Study guide: a minibinder against an SRPBCC domain-containing protein

The target is an SRPBCC domain-containing protein from Sphingomonadaceae, and the sequence shown may be one domain of it.

Target sequence: MKPVLFAALTLLILNSGFASATPADAELVDGVAPDGSRYYQDSLVIHAPAHRLWSAFTDTTVYRSWTVPVAAVDFRLGGMIEASYDPAGHLGDPQNIKNAVIAYVPDRLLVFRNVQAPARLPGGEVYGQTIKTIEFRALDAPTTEVTLSGVGFAKGAASDRLYAFFSTGDKGVLTALRSAFETKQP

Starting binder sequence: SEEILEEQLKFLLPEPTRKKAMKVLRKAKKKGWTEEEIEKELRKHVPGLPNFLIYITIALYVAIYVDGN

Co-folded model of the target and the binder:
Amino acid sequence: MKPVLFAALTLLILNSGFASATPADAELVDGVAPDGSRYYQDSLVIHAPAHRLWSAFTDTTVYRSWTVPVAAVDFRLGGMIEASYDPAGHLGDPQNIKNAVIAYVPDRLLVFRNVQAPARLPGGEVYGQTIKTIEFRALDAPTTEVTLSGVGFAKGAASDRLYAFFSTGDKGVLTALRSAFETKQP
Amino acid sequence: SEEILEEQLKFLLPEPTRKKAMKVLRKAKKKGWTEEEIEKELRKHVPGLPNFLIYITIALYVAIYVDGN
């Protein structure tokens, strides 16, 4: 929030640049942990209930409806989330992305770690050294803040490429999620 | 840079889809298109591209090609 001129003045106590104050796009926050590894968090407020957005990552049919057609979610501890970005691909292909579910709190938190990455992923060889999280924070019944985080990016060229790809690309993931599930207001 | 953006897109977009997308994105930078305009032009010129991939592509474009990160 920027202070703007108001005022006994006019408009500006809490309303800086209102013509430029659009609905929030995904917000990136990043840093360096005490062990020297990098982390990031991308967040977006979406006008949709937390349970609906949760199902978009945990139910195969819902996951496919907004991501890619070649995908499956085996939602359980140790289950795999698998996807191919190749429209001619198949589940089980050795170049698919496979992420293992390592922890969850229903409707609030999903934690996963990569166990298979395609050769084309920038820095994919170190993806399994990182942890990815999805947080769903209900702001009220119809509104959820979704945060995608990545942690454990060590120093190194491969890790730097992977970090750059995910910290930026996860903004696109949040945008796609909002586009698919946000409820319209009259 | 354009080269960095195209390298990042190698993971998301196989050929010939990537070349078609890059043509749209070069024009977008030259003309100063908004994200909404880029989305519309990608749908028009790169048919069949899932929304998921369109929005990741636009996010990479903004961060790499426009903002120079």

Every structure here is a computed model, and every verdict on binding comes from a predicted interface score, not from a laboratory measurement.

The starting design is the first current lead. A variant carries the replacements Glu35Asp/Leu60Phe. Binder Glu35, on helix 3, sits near target Asp25, which has the same negative charge. Binder Leu60, on helix 4, packs against target Phe165 and Thr168. How does the pair compare with the current lead?

Prediction: the variant is superior by the score, and both replacements are carried forward. Asp35 now hydrogen-bonds to target Thr22 and packs against it, while Phe60 keeps Phe165 and Thr168 and adds Gly169. Binder Gln8 loses its contact with Phe165, and binder Ala63 loses Thr168. The new polar contact at Thr22 may contribute, but the replacements arrive together, so neither earns the credit alone.

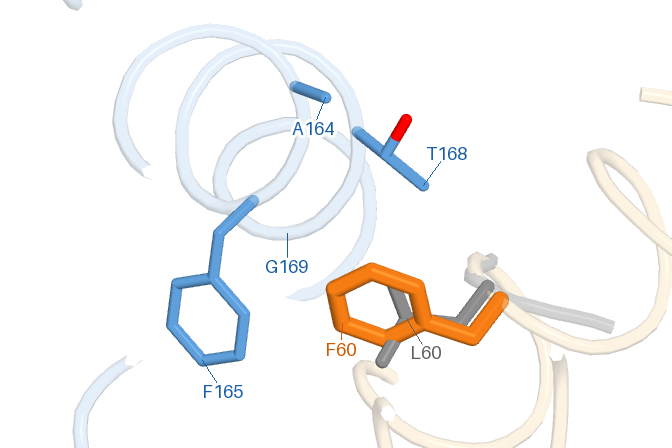
Leu60Phe in close-up, with the old side chain in gray, the new one in orange, and target residues Ala164, Phe165, Thr168 and Gly169 in blue. Only one of the repeated predictions is pictured each time, with dashes for its possible hydrogen bonds; a bond that most other predictions lack is treated as absent in the text.

The next variant has one replacement, Ile64Phe. Binder Ile64 is on helix 4, one turn beyond Phe60, and has no steady contact with the target. What does a large aromatic side chain do here?

Prediction: the effect is positive, and Phe64 joins the current lead. It packs against target Ala164 and Thr168, where isoleucine reached nothing steadily. Gln8 regains Phe165 and Ala63 regains Thr168, though binder Tyr55 loses a hydrogen bond to target Ser179. The likely reason is size: the larger nonpolar ring covers target surface that isoleucine leaves bare.

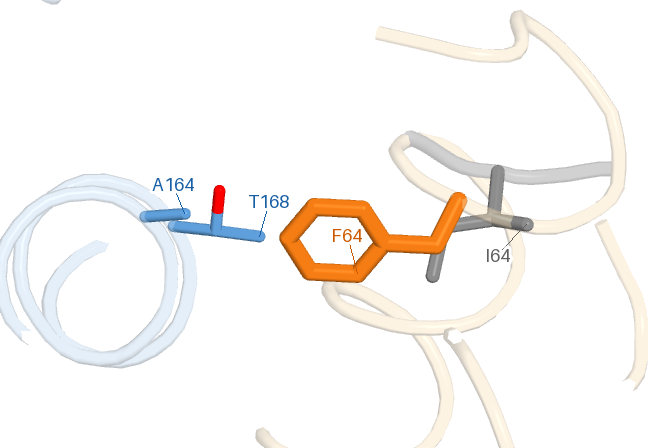
Ile64Phe beside target residues Ala164 and Thr168.

Now consider Lys10Arg/Ala63Leu. Binder Lys10, on helix 1, makes a hydrogen bond through its backbone to target Arg120. Binder Ala63, on helix 4, packs against target Thr168. Does this variant improve on the current lead?

Prediction: the pair is strongly damaging, and the current lead stands. Yet the contacts look much the same: Arg10 keeps the backbone hydrogen bond and also packs against Arg120, and Leu63 still packs against Thr168. The one listed loss is Gln8 against Phe165. These contacts don't explain so large a drop, and the variant doesn't show which replacement is responsible.

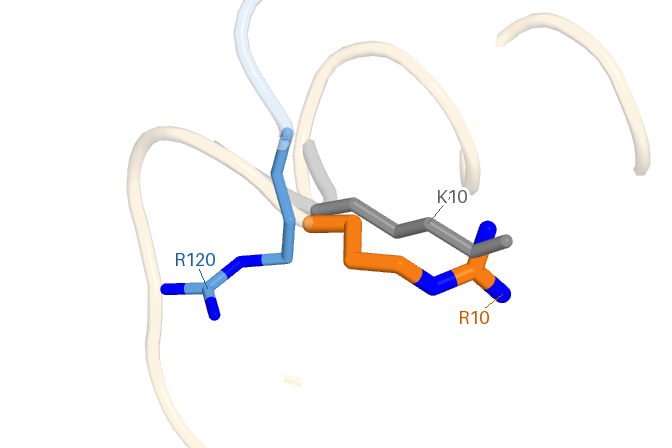
Lys10Arg beside target residue Arg120.

Binder Phe52, on helix 4, packs against target Trp66, Thr67, Tyr85, Val173 and Ala176. In the next variant the replacement is Phe52Arg, which puts a long, positively charged side chain in that place. How does it fare?

Prediction: it is severely damaging, and Phe52 stays. The model no longer places the binder with confidence, so there are no new contacts to interpret. A plausible cause is the charge, which suits a largely nonpolar and aromatic setting poorly.

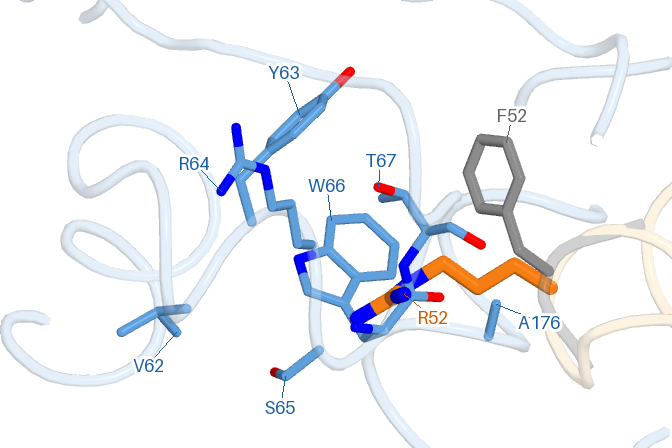
Phe52Arg, laid onto the earlier design's pose, with target residues including Arg64, Trp66, Thr67 and Ala176.

The same position offers a gentler change, Phe52Tyr. Tyrosine keeps the aromatic ring and adds a hydroxyl group, and the surroundings are again target Trp66, Thr67, Tyr85, Val173 and Ala176. Is the ring enough?

Prediction: no; the effect is again strongly negative, and the current lead is unchanged. Here too, the model gives no trustworthy placement. Since tyrosine and arginine both add polarity, this spot probably calls for a purely nonpolar side chain, although without a reliable pose that remains an inference.

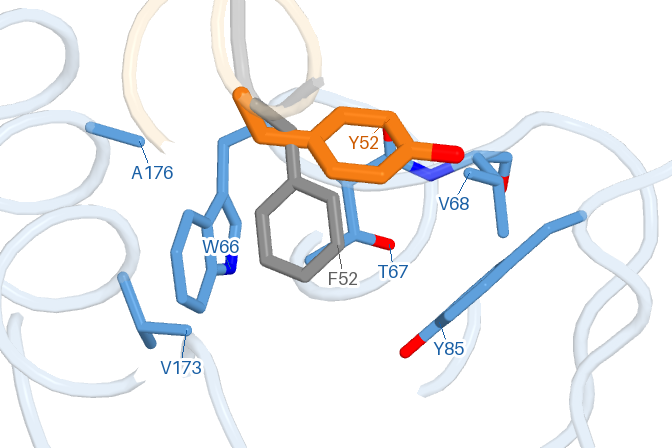
Phe52Tyr, laid onto the earlier design's pose, with target residues including Trp66, Thr67, Tyr85 and Val173.

Phe60 packs against target Phe165, Thr168 and Gly169. The next variant makes the replacement Phe60Asn, exchanging a large aromatic side chain for a small polar one. What should happen?

Prediction: the change is tolerated, scoring about level with the current lead, and it is not carried forward. Asn60 keeps only Thr168. Ala63 loses its own contact with Thr168, and Phe64 loses Ala164. Fewer contacts would suggest a penalty, so the contacts don't explain the result. It does caution against crediting Phe60 with the earlier gain.

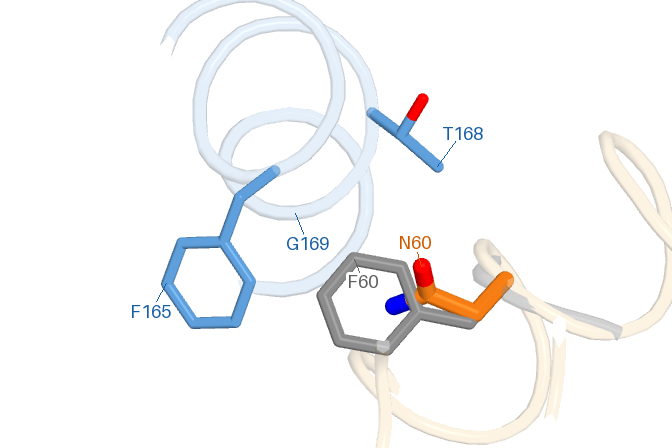
Phe60Asn beside target residues Phe165, Thr168 and Gly169.

Next comes Leu12Lys/Phe64Ile. Binder Leu12, on helix 1, packs against target Tyr85. Phe64 packs against Ala164 and Thr168, and this replacement returns it to the starting residue. Where does the pair land?

Prediction: it is far inferior by the score, and neither replacement is kept. Lys12 hydrogen-bonds to Tyr85 and packs against both Tyr85 and target Phe165, while Ile64 again has no steady contact. Tyr55 regains its hydrogen bond to Ser179, but Gln8 loses Phe165. Losing the nonpolar contacts of Phe64 probably contributes; how much the lysine adds can't be separated.

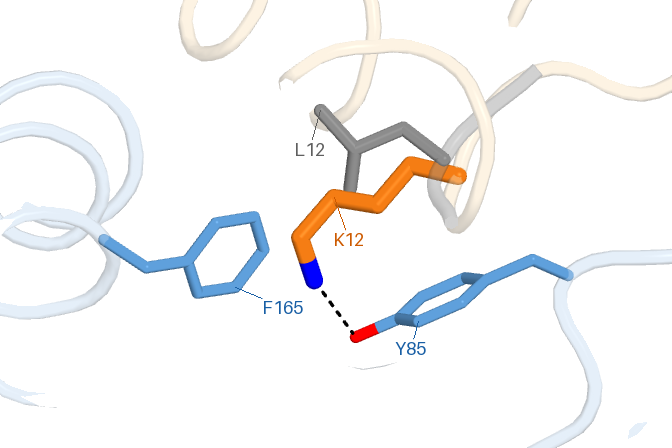
Leu12Lys beside target residues Tyr85 and Phe165.

Two conservative replacements follow, Glu39Asp/Ile56Leu. Binder Glu39, on helix 3, packs against target Ala21. Binder Ile56, on helix 4, packs against target Gly172 and Val173. Charge and general character are preserved at both positions. Does the score hold?

Prediction: the effect is negative, and the current lead remains. Asp39 still packs against Ala21, Leu56 still packs against Gly172 and Val173, and Tyr55 even gains a hydrogen bond to Ser179. Nothing in these contacts accounts for the loss, and the two replacements aren't tested apart.

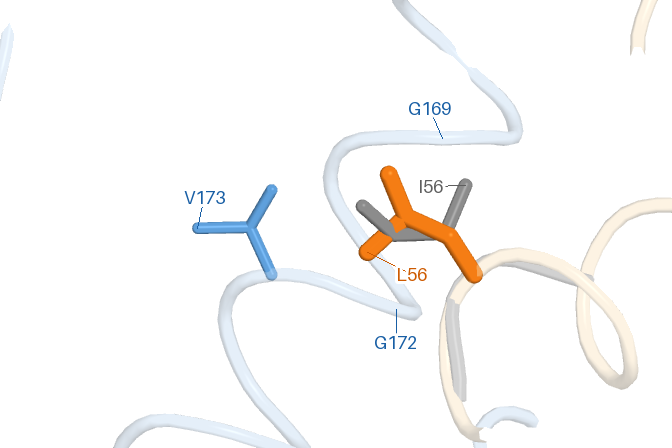
Ile56Leu beside target residues Gly169, Gly172 and Val173.

Consider Gln8Ala/Tyr55His. Binder Gln8, on helix 1, packs against target Phe165. Tyr55, on helix 4, packs against target Ala21, Gly172, Thr175, Ala176 and Ser179. Can a smaller, more polar ring take over from tyrosine?

Prediction: the variant is inferior by the score, and neither change is adopted. Ala8 still packs against Phe165. His55 gains hydrogen bonds to Thr175 and to the backbone of Thr175 and Ala176, but its packing against Ser179 is gone, and Phe52 loses Ala176. The smaller ring may cover too little surface for the added hydrogen bonds to compensate, though the alanine could share the blame.

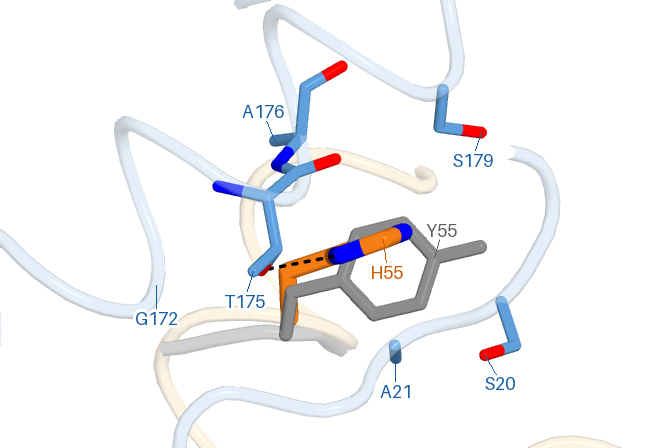
Tyr55His beside target residues including Ala21, Gly172, Thr175, Ala176 and Ser179.

Position 39 returns with a single replacement, Glu39Leu. The glutamate packs against target Ala21, and leucine removes its negative charge. Is that a gain or a loss?

Prediction: the replacement is advantageous, and Leu39 enters the current lead. Its own contact with Ala21 is only marginal, while Tyr55 gains a hydrogen bond to Ser179. The direct contact therefore doesn't explain the improvement. One possible reason is that a charged group no longer sits beside a nonpolar alanine.

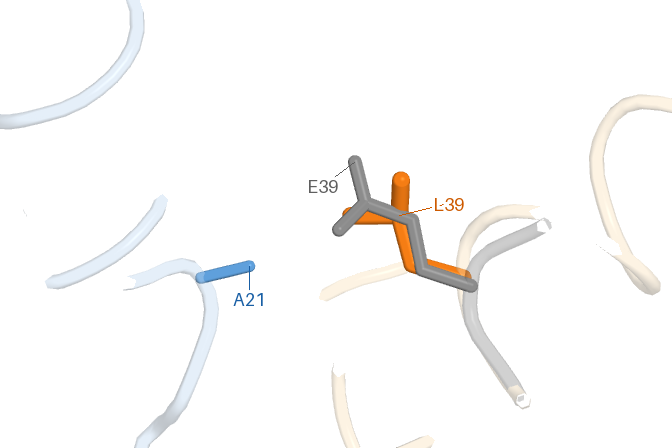
Glu39Leu beside target residue Ala21.

The next variant carries Gln8Phe/Leu12Tyr, two replacements on helix 1. Gln8 packs against target Phe165, and Leu12 packs against target Tyr85. Both new side chains are aromatic. What is the combined effect?

Prediction: it is positive, and both replacements are carried forward. Phe8 packs against target Pro122, Ala164 and Phe165; Tyr12 packs against Tyr85 and Phe165. Binder Glu7 gains a salt bridge with target Arg161, while binder Leu53 loses Tyr85. Broader aromatic cover around Phe165 is the likely benefit, shared between the two for now.

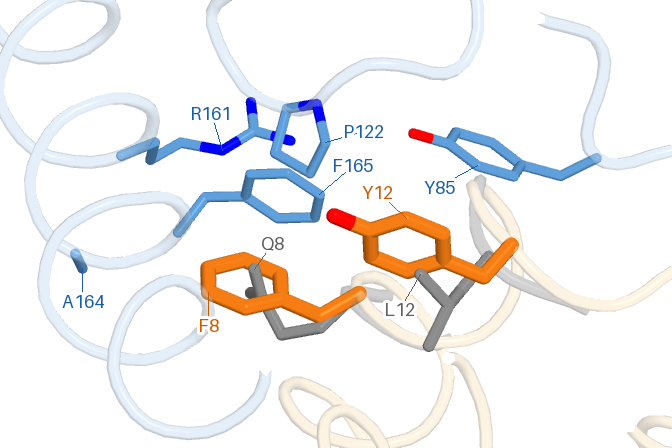
Gln8Phe and Leu12Tyr beside target residues Tyr85, Pro122, Arg161, Ala164 and Phe165.

Binder Phe11, on helix 1, packs against target Tyr85, Ile97, Pro118, Leu121 and Phe165. The replacement is Phe11Met, which swaps a rigid ring for a flexible nonpolar chain. Does the interface notice?

Prediction: hardly; methionine is tolerated, with a score about equal to the current lead's, and Phe11 is retained. Met11 packs against the same five target residues, and its backbone hydrogen-bonds to Arg120. Phe52 loses Tyr85 and Ala176. Methionine is probably accepted because it is also large and nonpolar.

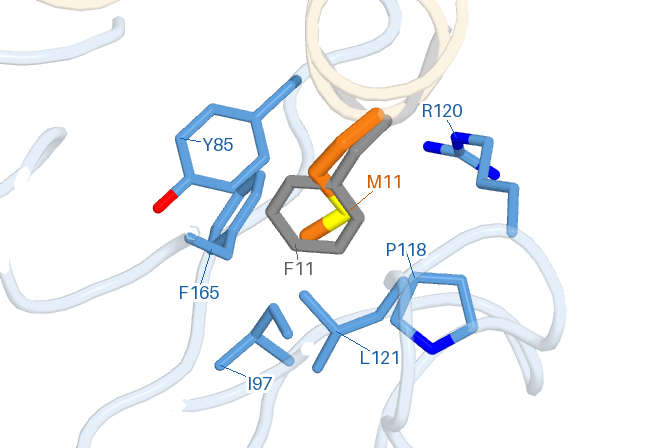
Phe11Met beside target residues Tyr85, Ile97, Pro118, Arg120, Leu121 and Phe165.

Now take Glu7Asp/Leu53Phe. Glu7, on helix 1, packs against target Pro122 and forms a salt bridge with target Arg161. Leu53, on helix 4, packs against target Val68. One replacement shortens an acid, and the other enlarges a nonpolar side chain. What is the net result?

Prediction: there is little net change; the pair is tolerated but not carried forward. Asp7 makes only marginal contact with Pro122 and Arg161, whereas Phe53 packs against both Val68 and Tyr85. Tyr12 loses Phe165, and Phe52 loses Ala176. The wider reach of Phe53 may offset the weakened acid contact, but the pair can't confirm this.

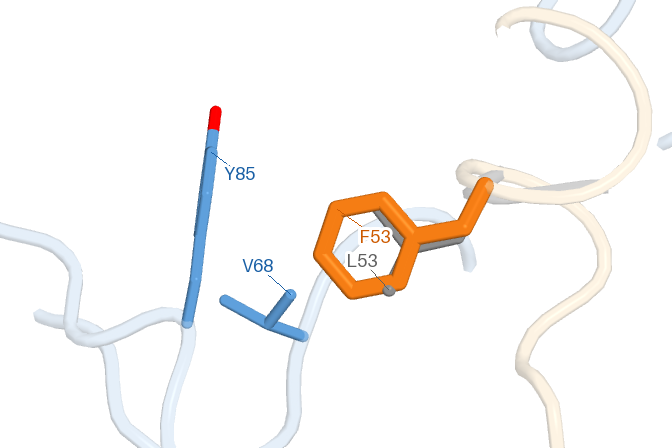
Leu53Phe beside target residues Val68 and Tyr85.

Phe8 packs against target Pro122, Ala164 and Phe165. The replacement Phe8Leu keeps the position nonpolar but removes the aromatic ring. Is being nonpolar sufficient?

Prediction: leucine is damaging, and Phe8 remains. Leu8 only grazes Pro122 and Phe165 and loses Ala164. The Glu7 salt bridge with Arg161 disappears, Tyr12 loses Phe165, and Phe52 loses Ala176, though Leu53 gains Tyr85. The smaller side chain probably leaves too much of this surface uncovered.

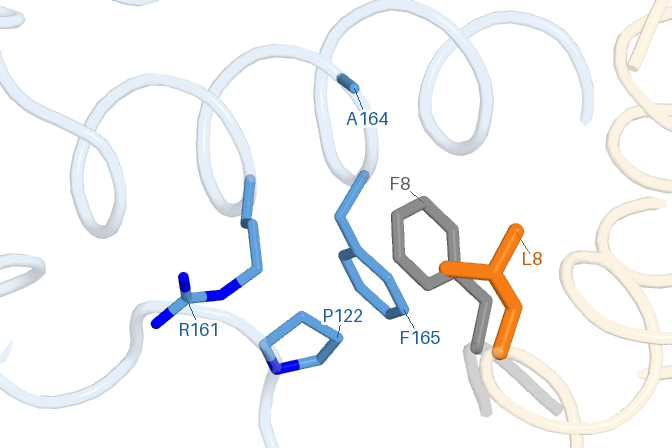
Phe8Leu beside target residues Pro122, Arg161, Ala164 and Phe165.

The following variant is Glu7Lys/Leu53Met. Glu7 holds the salt bridge with target Arg161 and packs against Pro122; Leu53 packs against Val68. Lysine reverses the charge at position 7. How does the pair score?

Prediction: it is inferior to the current lead, which stays in place. Lys7 has no steady target contact, and Met53 packs against Tyr85 instead of Val68. Phe11 gains Arg120, but Tyr12 loses Phe165 and Phe52 loses Ala176. Placing a positive charge near Arg161 is a likely cost, though methionine's share is unknown.

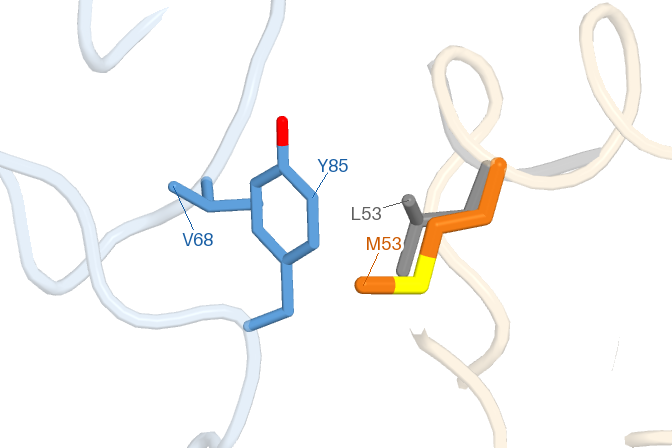
Leu53Met beside target residues Val68 and Tyr85.

Next is Lys10Leu/Ile56Val. Lys10 now makes only slight contact with target Arg120, and Ile56 packs against target Gly172 and Val173. Do these replacements matter?

Prediction: not noticeably; the pair is tolerated, roughly matching the current lead, and is left out. Leu10 makes a backbone hydrogen bond to Arg120. Val56 keeps Gly172 but loses Val173, as expected of a shorter side chain, and Phe64 loses Ala164. Any separate effects could be cancelling each other.

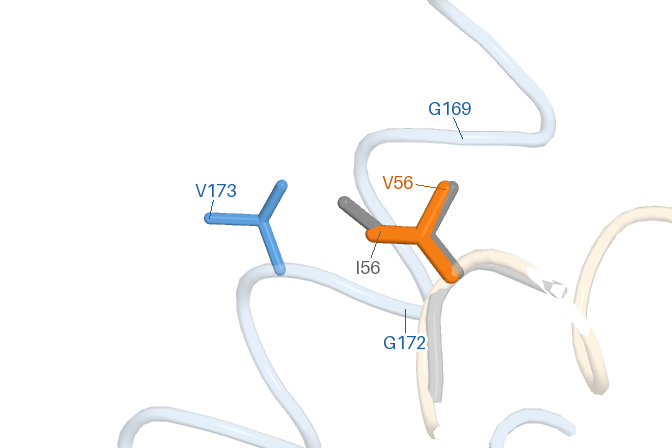
Ile56Val beside target residues Gly169, Gly172 and Val173.

Finally, Glu7Arg changes position 7 alone. The glutamate's salt bridge with target Arg161 and its packing against Pro122 are both at stake. What does arginine do?

Prediction: it is strongly damaging, and Glu7 is kept. The model offers no dependable placement, so no new contacts can be read. Repulsion between two positive charges, Arg7 and target Arg161, is the likely reason.

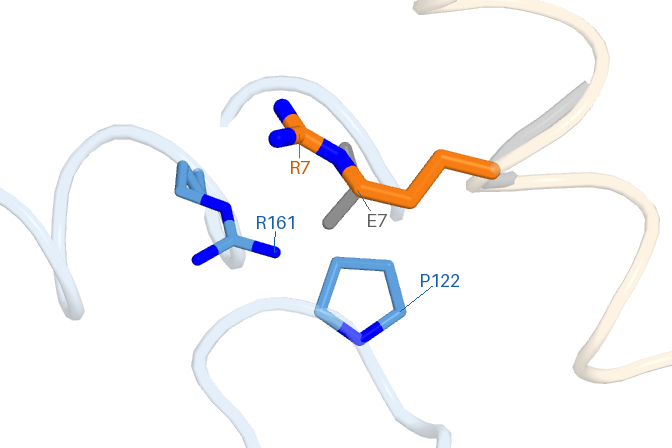
Glu7Arg, laid onto the earlier design's pose, with target residues Pro122 and Arg161.

The overall best is therefore the current lead formed by Gln8Phe/Leu12Tyr on top of the earlier gains. It differs from the start by Gln8Phe/Leu12Tyr/Glu35Asp/Glu39Leu/Leu60Phe/Ile64Phe, and it is predicted to be far superior to the starting design.

Final binder sequence: SEEILEEFLKFYLPEPTRKKAMKVLRKAKKKGWTDEEILKELRKHVPGLPNFLIYITIAFYVAFYVDGN

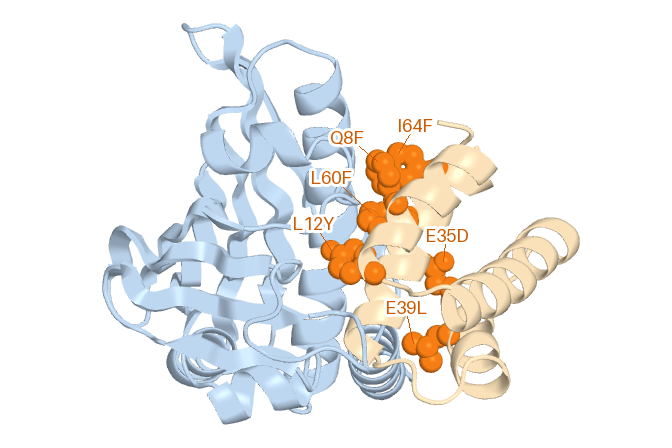
The whole final complex, with the target in pale blue, the binder in pale orange, and the side chains that differ from the start as orange spheres.

What does this target want from a binder? The predictions favor a nonpolar, largely aromatic face built from helices 1 and 4. Phe52 is the strictest position: both arginine and tyrosine are predicted to be strongly damaging there. Position 8 favors phenylalanine over leucine, beside target Pro122, Ala164 and Phe165. Position 11 needs a large nonpolar side chain, with phenylalanine and methionine about equal. Phenylalanine at 64 is favored over isoleucine. Tyrosine at 12 looks suitable, but its gain is shared with Phe8.

Charge matters most at position 7, where the predictions favor an acid facing target Arg161. Arginine there is strongly damaging, lysine is part of a losing pair, and aspartate is tolerated alongside Leu53Phe. At position 39, leucine is favored over glutamate. Asp35 offers a hydrogen bond to Thr22, but its benefit is not separated from that of Phe60, and asparagine is tolerated at position 60.

Other lessons stay tentative because the replacements come in pairs. Keeping Tyr55, Ile56 and Ala63 is the cautious choice, since changes there appear in losing pairs, although valine at 56 is tolerated alongside Lys10Leu. Above all, the predictions advise against adding polarity at position 52, positive charge near Arg161, or a smaller side chain at position 8.